# Binder substitutions against a Phascolarctobacterium DUF2922 protein

The binder studied here covers a surface of a DUF2922 domain-containing protein from Phascolarctobacterium where strands, a helix and nearby loops meet. This surface offers hydrophobic side chains, exposed backbone and a scattering of polar groups.

Target sequence: MEKTLQLVFKNAAGSTKIITISNPKENLSKAETDEAMQKIVAANVFNTLGGDLVQAVEARVVNRNVQVLA

Starting minibinder, 81 residues: SKYKIVLDDDGNPILVPDGEKFDIKEVHDALFNQREKFIELVKRYRKDPKKREFAEVLVKIAIAFYELSGISPEEFKKRLQ

A model of the two together, with the target as the first chain:
């Protein structure tokens, strides 16, 4: 089983942009991810073709399972 | 700061240089998957006057991301000095 954390933002043009983090720690809370995303917006270090990341929208964990058929 | 990381449609960082180019895929891979390589990259960038400011930006981002990954930010900071 493979887990990734997706941090979902909006840029200045209103487009959705996602930063993906591999191997997120177990039992992340909404408060922890909100704080991290706010730091990312405040640091203002990411830019996109539609402008800077200006809004933290949500964080979500994506699980991926691969079954090899024999 | 005049340096920014630009995300493409797949979420990969691209540096949009003001006349400078960096190996953005190396930076992205090191930051998210290869901590030791990322530390060495930051140290290398700190020695380069043209990249020093960007190195400090990378440190701020890494601390935020490592907290989400259960990697000790204090251990990371200690390895940088």
């Amino acid at each position: 089983m493979e887990k990734t954390l997706q941090l979902v933002f909006k840029n200045a043009a209103g487009s959705t942009k996602i930063i993906t983090i591999s191997n997120p720690k177990e039992n992340l809370s909404k408060a922890e991810t909100d704080e991290a995303m706010q730091k990312i917006v405040a640091a203002n270090v990411f830019n996109t073709l539609g402008g800077d990341l200006v809004q933290a929208v949500e964080a979500r964990v994506v699980n991926r399972n691969v079954q090899v058929l024999a | 700061s005049k340096y920014k990381i630009v995300l493409d449609d797949d979420g990969n960082p691209i540096l949009v240089p003001d006349g400078e180019k960096f190996d953005i895929k190396e930076v992205h891979d090191a930051l998210f998957n290869q901590r030791e390589k990322f530390i060495e990259l930051v140290k290398r960038y700190r020695k380069d006057p043209k990249k020093r400011e960007f190195a400090e930006v990378l440190v701020k981002i890494a601390i935020a991301f490592y907290e989400l990954s259960g990697i000790s930010p204090e251990e990371f900071k200690k390895r940088l000095q």

Initially, the binder's first strand pairs with the target loop around V45, F46 and N47. Its third helix lies across target strand residues, including I19 and I21, and target helix residues, including A36 and I40.

Each round makes a substitution in the running best, which begins as the starting design. All structures are models, and the effects on binding are computed estimates that no experiment has tested.

## Round 1: F65H

Binder F65, in the third helix, rests against target I19, I21, I40 and F46. With histidine here, computed binding goes down, and F65 stays. The variant cannot be placed reliably on the target. A smaller, more polar ring probably suits these hydrophobic neighbours poorly.

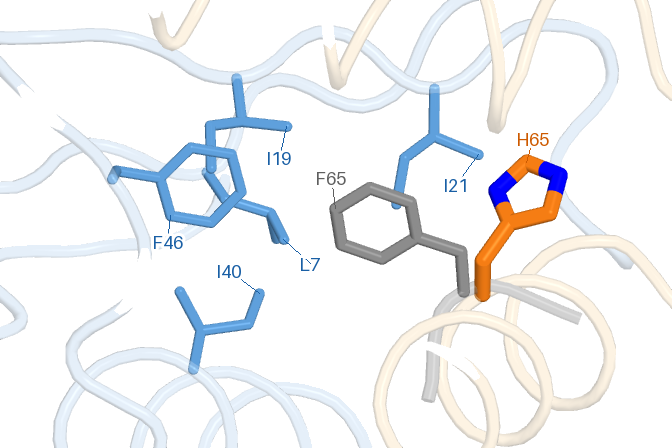
Binder F65H, with the old side chain in gray, the new one in orange, and target L7, I19, I21, I40 and F46 in blue. Throughout, dashed lines are the polar contacts of just the one model drawn; only those that persist from model to model count as bonds in the text.

## Round 2: I61V

Binder I61, one helical turn earlier, touches target V45 and F46. Shortening it to valine leaves predicted affinity about the same, so the running best is unchanged. Valine reaches both partners, suggesting that the extra carbon adds little in this pose.

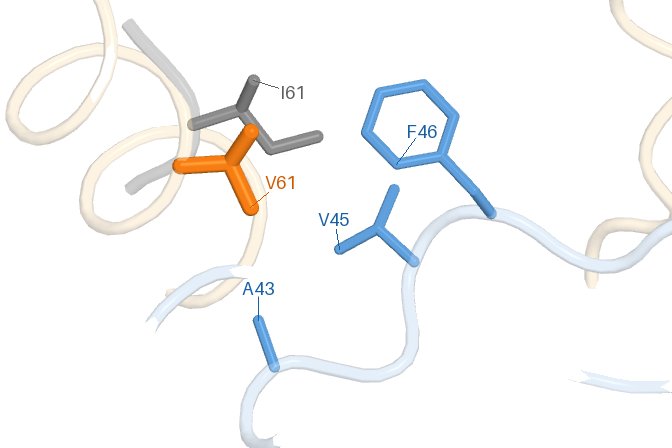
Binder I61V beside target A43, V45 and F46.

## Round 3: V6Y

In the binder's first strand, V6 lies against target N47 and T48. Tyrosine comes out about level in the prediction and is not kept. It retains these contacts, touches target L49 and hydrogen-bonds to that residue's backbone, yet the additions bring no clear benefit.

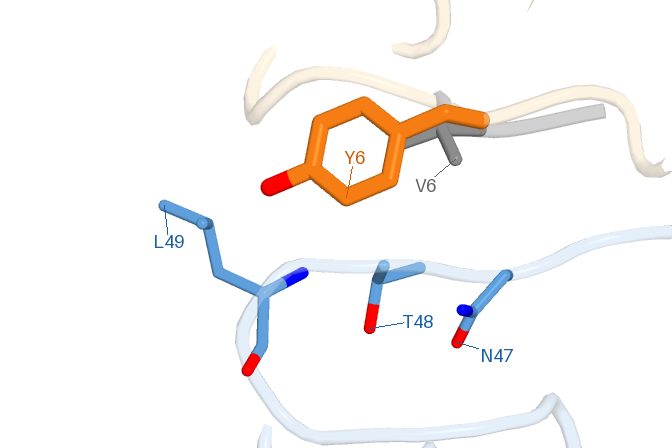
Binder V6Y beside target N47, T48 and L49.

## Round 4: A64G

Binder A64, in the third helix, only grazes target A36. Computed binding hardly moves with glycine, and alanine stays. Glycine makes no lasting target contact. Elsewhere, binder S69 gains a hydrogen bond to the backbone of target N23 while binder L68 loses target I21, changes that may offset each other.

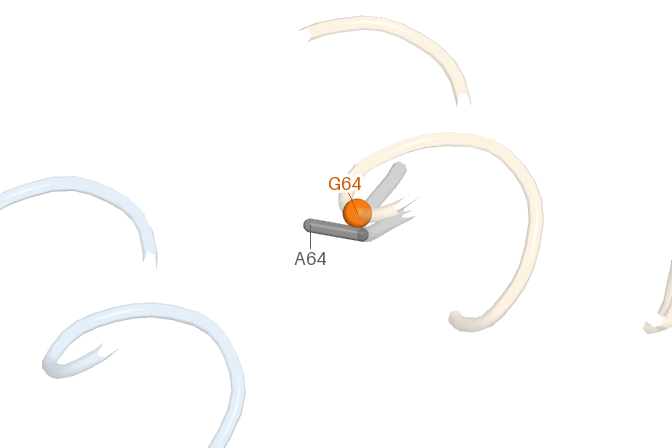
Binder A64G, with no target residue near enough to be drawn.

## Round 5: V27L

Binder V27 sits in the first helix without a consistent target contact. The leucine variant is predicted to bind more tightly and becomes the running best.

Leucine reaches target F46, and the pose shifts. Binder K21 now touches target V45 and takes over the salt bridge to target D52 from binder K4. Binder F22 pairs its backbone with target V45, while binder K4 and I61 lose contact with that valine. The longer hydrophobic side chain plausibly helps both directly and by reseating the binder.

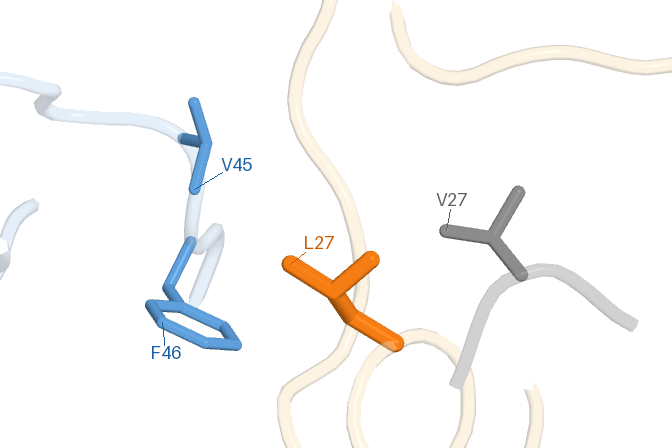
Binder V27L near target V45 and F46, with the old binder laid onto the new pose.

## Round 6: K21R

Binder loop residue K21 contacts target V45 and F46 and pairs with the charge of target D52. Arginine makes little difference to predicted affinity and is not adopted. It preserves those interactions and also touches target N44 and N47. Either long, positive side chain appears to serve.

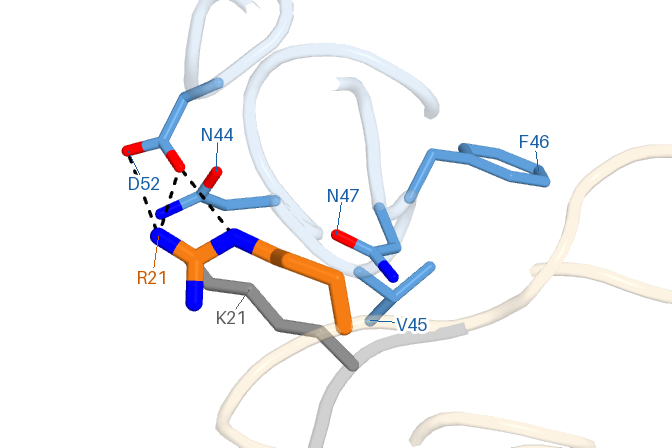
Binder K21R with target N44, V45, F46, N47 and D52.

## Round 7: S69R

Binder S69, in the third helix, brushes target I21, N23, P24 and K25. With arginine, the modelled interface is about as good as before, so serine remains. Arginine leans on target I21 and hydrogen-bonds to the backbone of target S22. However, binder F65 loses target F46, and binder L68 loses target L7 and I21, perhaps cancelling the gain.

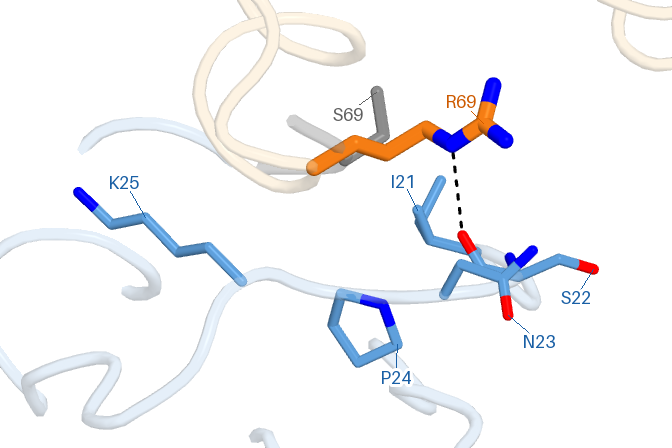
Binder S69R with target I21, S22, N23, P24 and K25.

## Round 8: V57F

Binder V57, also in the third helix, sits against target A43. Phenylalanine comes out behind in the prediction and is dropped. No dependable bound arrangement emerges, so contacts cannot explain the result, though the ring may be too bulky here.

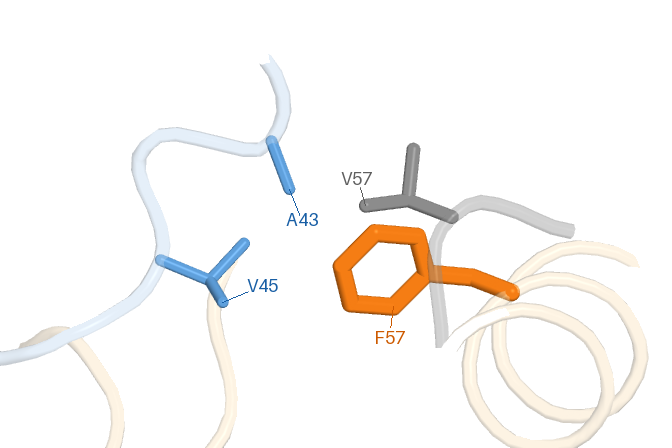
Binder V57F near target A43 and V45.

## Round 9: I61V

In the running best, which carries V27L, binder I61 touches target I40 and A43. With valine, predicted affinity increases greatly, and the substitution is carried forward.

Valine contacts target V45. Further along, binder E67 and G70 gain hydrogen bonds involving backbone with target K25 and N23, respectively. The smaller side chain may let the helix settle in the shifted pose. The same substitution is neutral in round 2, so its predicted value depends on V27L.

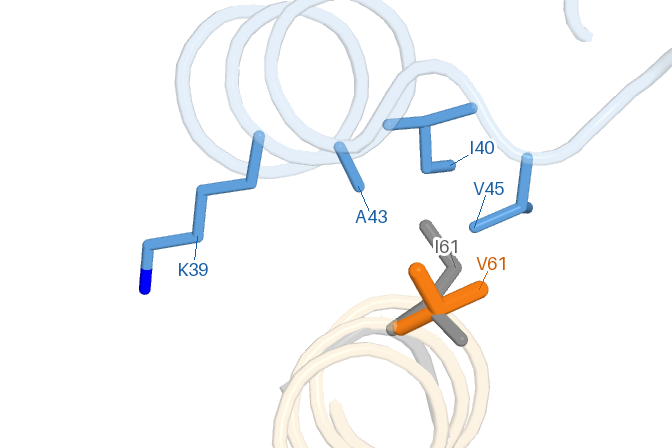
Binder I61V with target K39, I40, A43 and V45.

## Round 10: F22T

Binder loop residue F22 forms backbone-to-backbone hydrogen bonds with target V45 and N47. With threonine the modelled interface deteriorates, and phenylalanine is retained. Only the bond to target N47 survives. Threonine branches close to the backbone and may favor a loop shape that pairs less well.

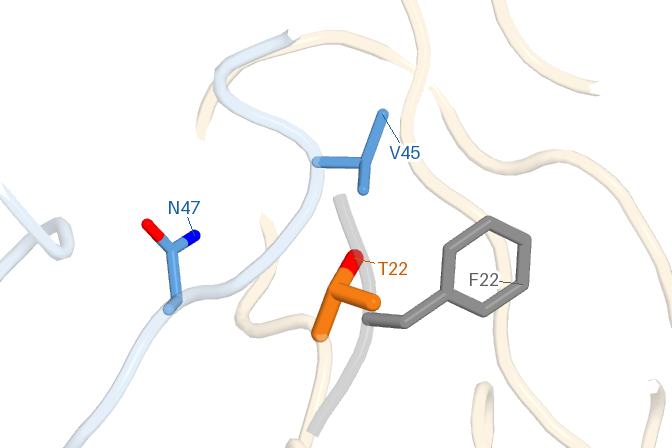
Binder F22T beside target V45 and N47.

## Round 11: K21H

Binder K21 now hydrogen-bonds to target N44, lies along target V45, F46 and N47, and forms its salt bridge with target D52. Computed binding goes down sharply with histidine, so lysine stays.

Histidine holds no stable target contact, the pose shifts, and binder I24, V61 and A64 lose contacts too. Being shorter and mostly uncharged, it probably cannot supply what lysine and arginine share.

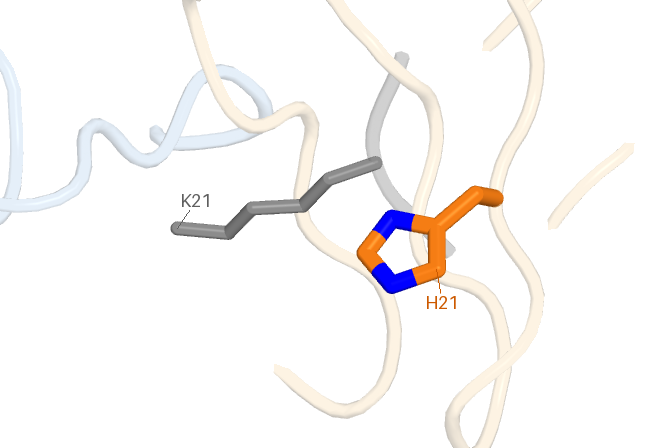
Binder K21H, with the old binder laid onto the new pose and no target residue close enough to be drawn.

## Round 12: Y3F

Binder Y3, in the first strand, has no persistent contact with the target. The phenylalanine variant is predicted to bind about equally well and is not kept. Its ring touches target N47, but neither this contact nor the lost hydroxyl seems to matter much.

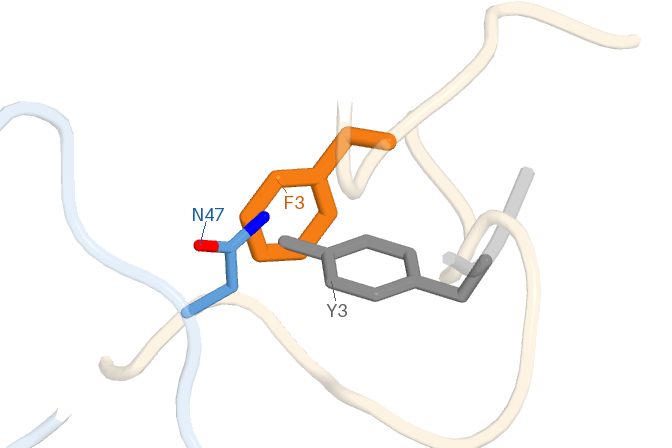
Binder Y3F near target N47, with the old binder laid onto the new pose.

## Round 13: L68Y

Binder L68, in the third helix, nestles among target L5, L7, I21, L28, T33 and A36, and its backbone hydrogen-bonds to that of target K25. Tyrosine comes out far behind in the prediction, and leucine remains. The variant's position on the target is uncertain. This mostly hydrophobic pocket likely cannot accommodate a long ring with a polar tip.

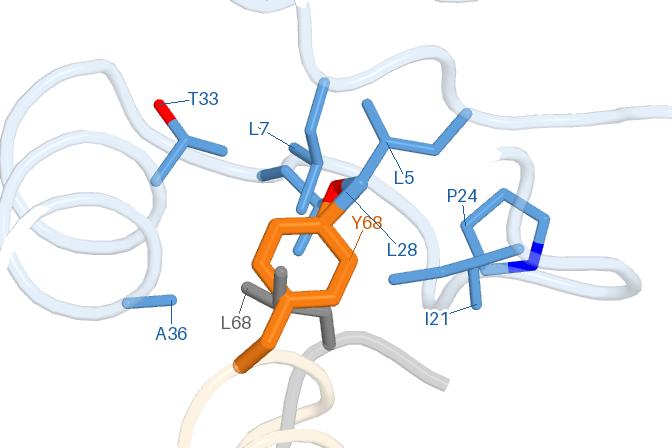
Binder L68Y among target L5, L7, I21, P24, L28, T33 and A36.

## Round 14: V57N

Binder V57 still rests against target A43. With asparagine, computed binding goes up, and this variant becomes the running best.

Asparagine keeps the contact and adds a hydrogen bond to the backbone of target A43. Binder L58 gains target V45 and binder V61 gains target F46, although binder I24 and A64 shed contacts. The benefit plausibly comes from a compact amide engaging backbone, which neither a valine nor a phenylalanine side chain can do.

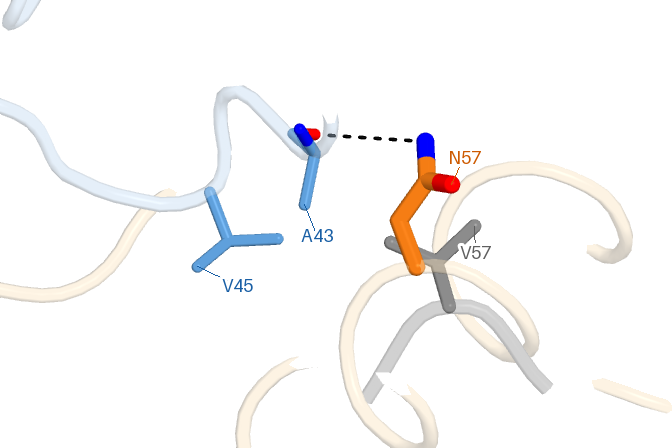
Binder V57N near target A43 and V45.

## Round 15: L58K

Binder L58, next along the third helix, touches target V45. With lysine, predicted affinity decreases steeply, and the substitution is discarded. Lysine still reaches target V45, but binder F54 loses that residue and binder F65 loses target F46. Other contacts form, so the explanation is incomplete, but placing a charge beside a hydrophobic patch may be costly.

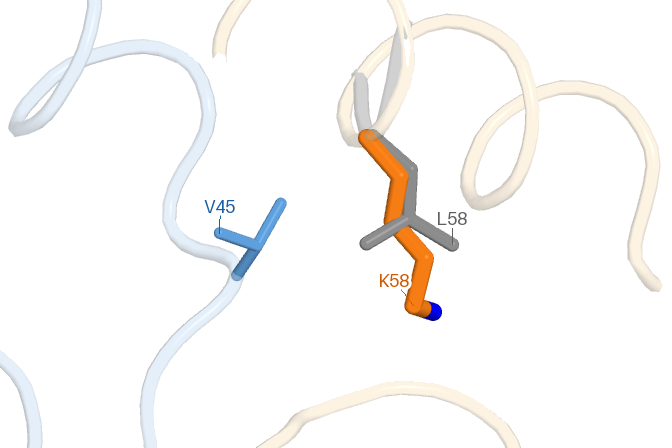
Binder L58K beside target V45.

## Round 16: F65N

Binder F65 covers target I19, I21, I40 and F46. The asparagine variant is predicted to bind much more weakly, leaving the running best unchanged. Asparagine only skims the isoleucines and loses target F46, though neighbouring binder residues gain some contact. Together with the histidine result, this suggests that the site needs hydrophobic bulk.

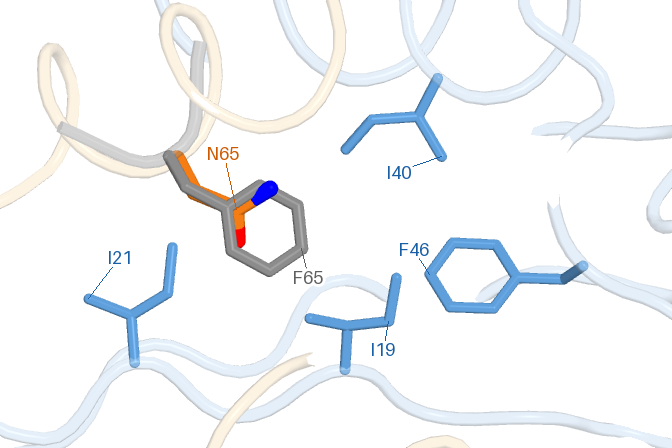
Binder F65N with target I19, I21, I40 and F46.

## The design with V27L, V57N and I61V

The best design overall carries V27L, V57N and I61V. It comes out far ahead of the start in the prediction, and its interface is modelled with confidence.

Final sequence: SKYKIVLDDDGNPILVPDGEKFDIKELHDALFNQREKFIELVKRYRKDPKKREFAENLVKVAIAFYELSGISPEEFKKRLQ

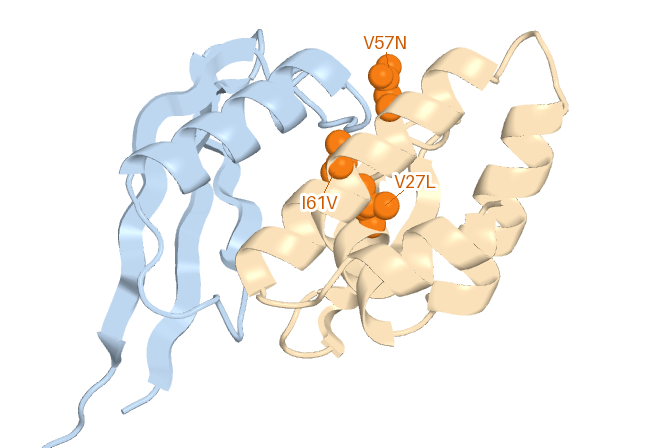
The whole final complex, with the target in pale blue, the binder in pale orange, and the side chains changed by V27L, V57N and I61V as orange spheres.

## What this target wants from a binder

The predictions favor a closely fitted hydrophobic core. Binder F65 covers target I19, I21, I40 and F46, while binder L68 fills the pocket around target L5, L28 and A36. Binder L27, L58 and V61 gather around target V45 and F46, with valine preferred at position 61 once L27 is present.

Around that core, the predictions favor specific polar partners: lysine or arginine at binder position 21 for target D52, and asparagine at binder position 57 for the backbone of target A43. Phenylalanine is preferred to threonine at binder position 22, whose backbone pairs with target V45 and N47.

On the binder, the models argue against smaller polar residues at 65, bulky rings at 57 or 68, lysine at 58 and histidine at 21. Extra contacts from binder positions 3, 6 and 69 bring no clear predicted gain in the variants tried.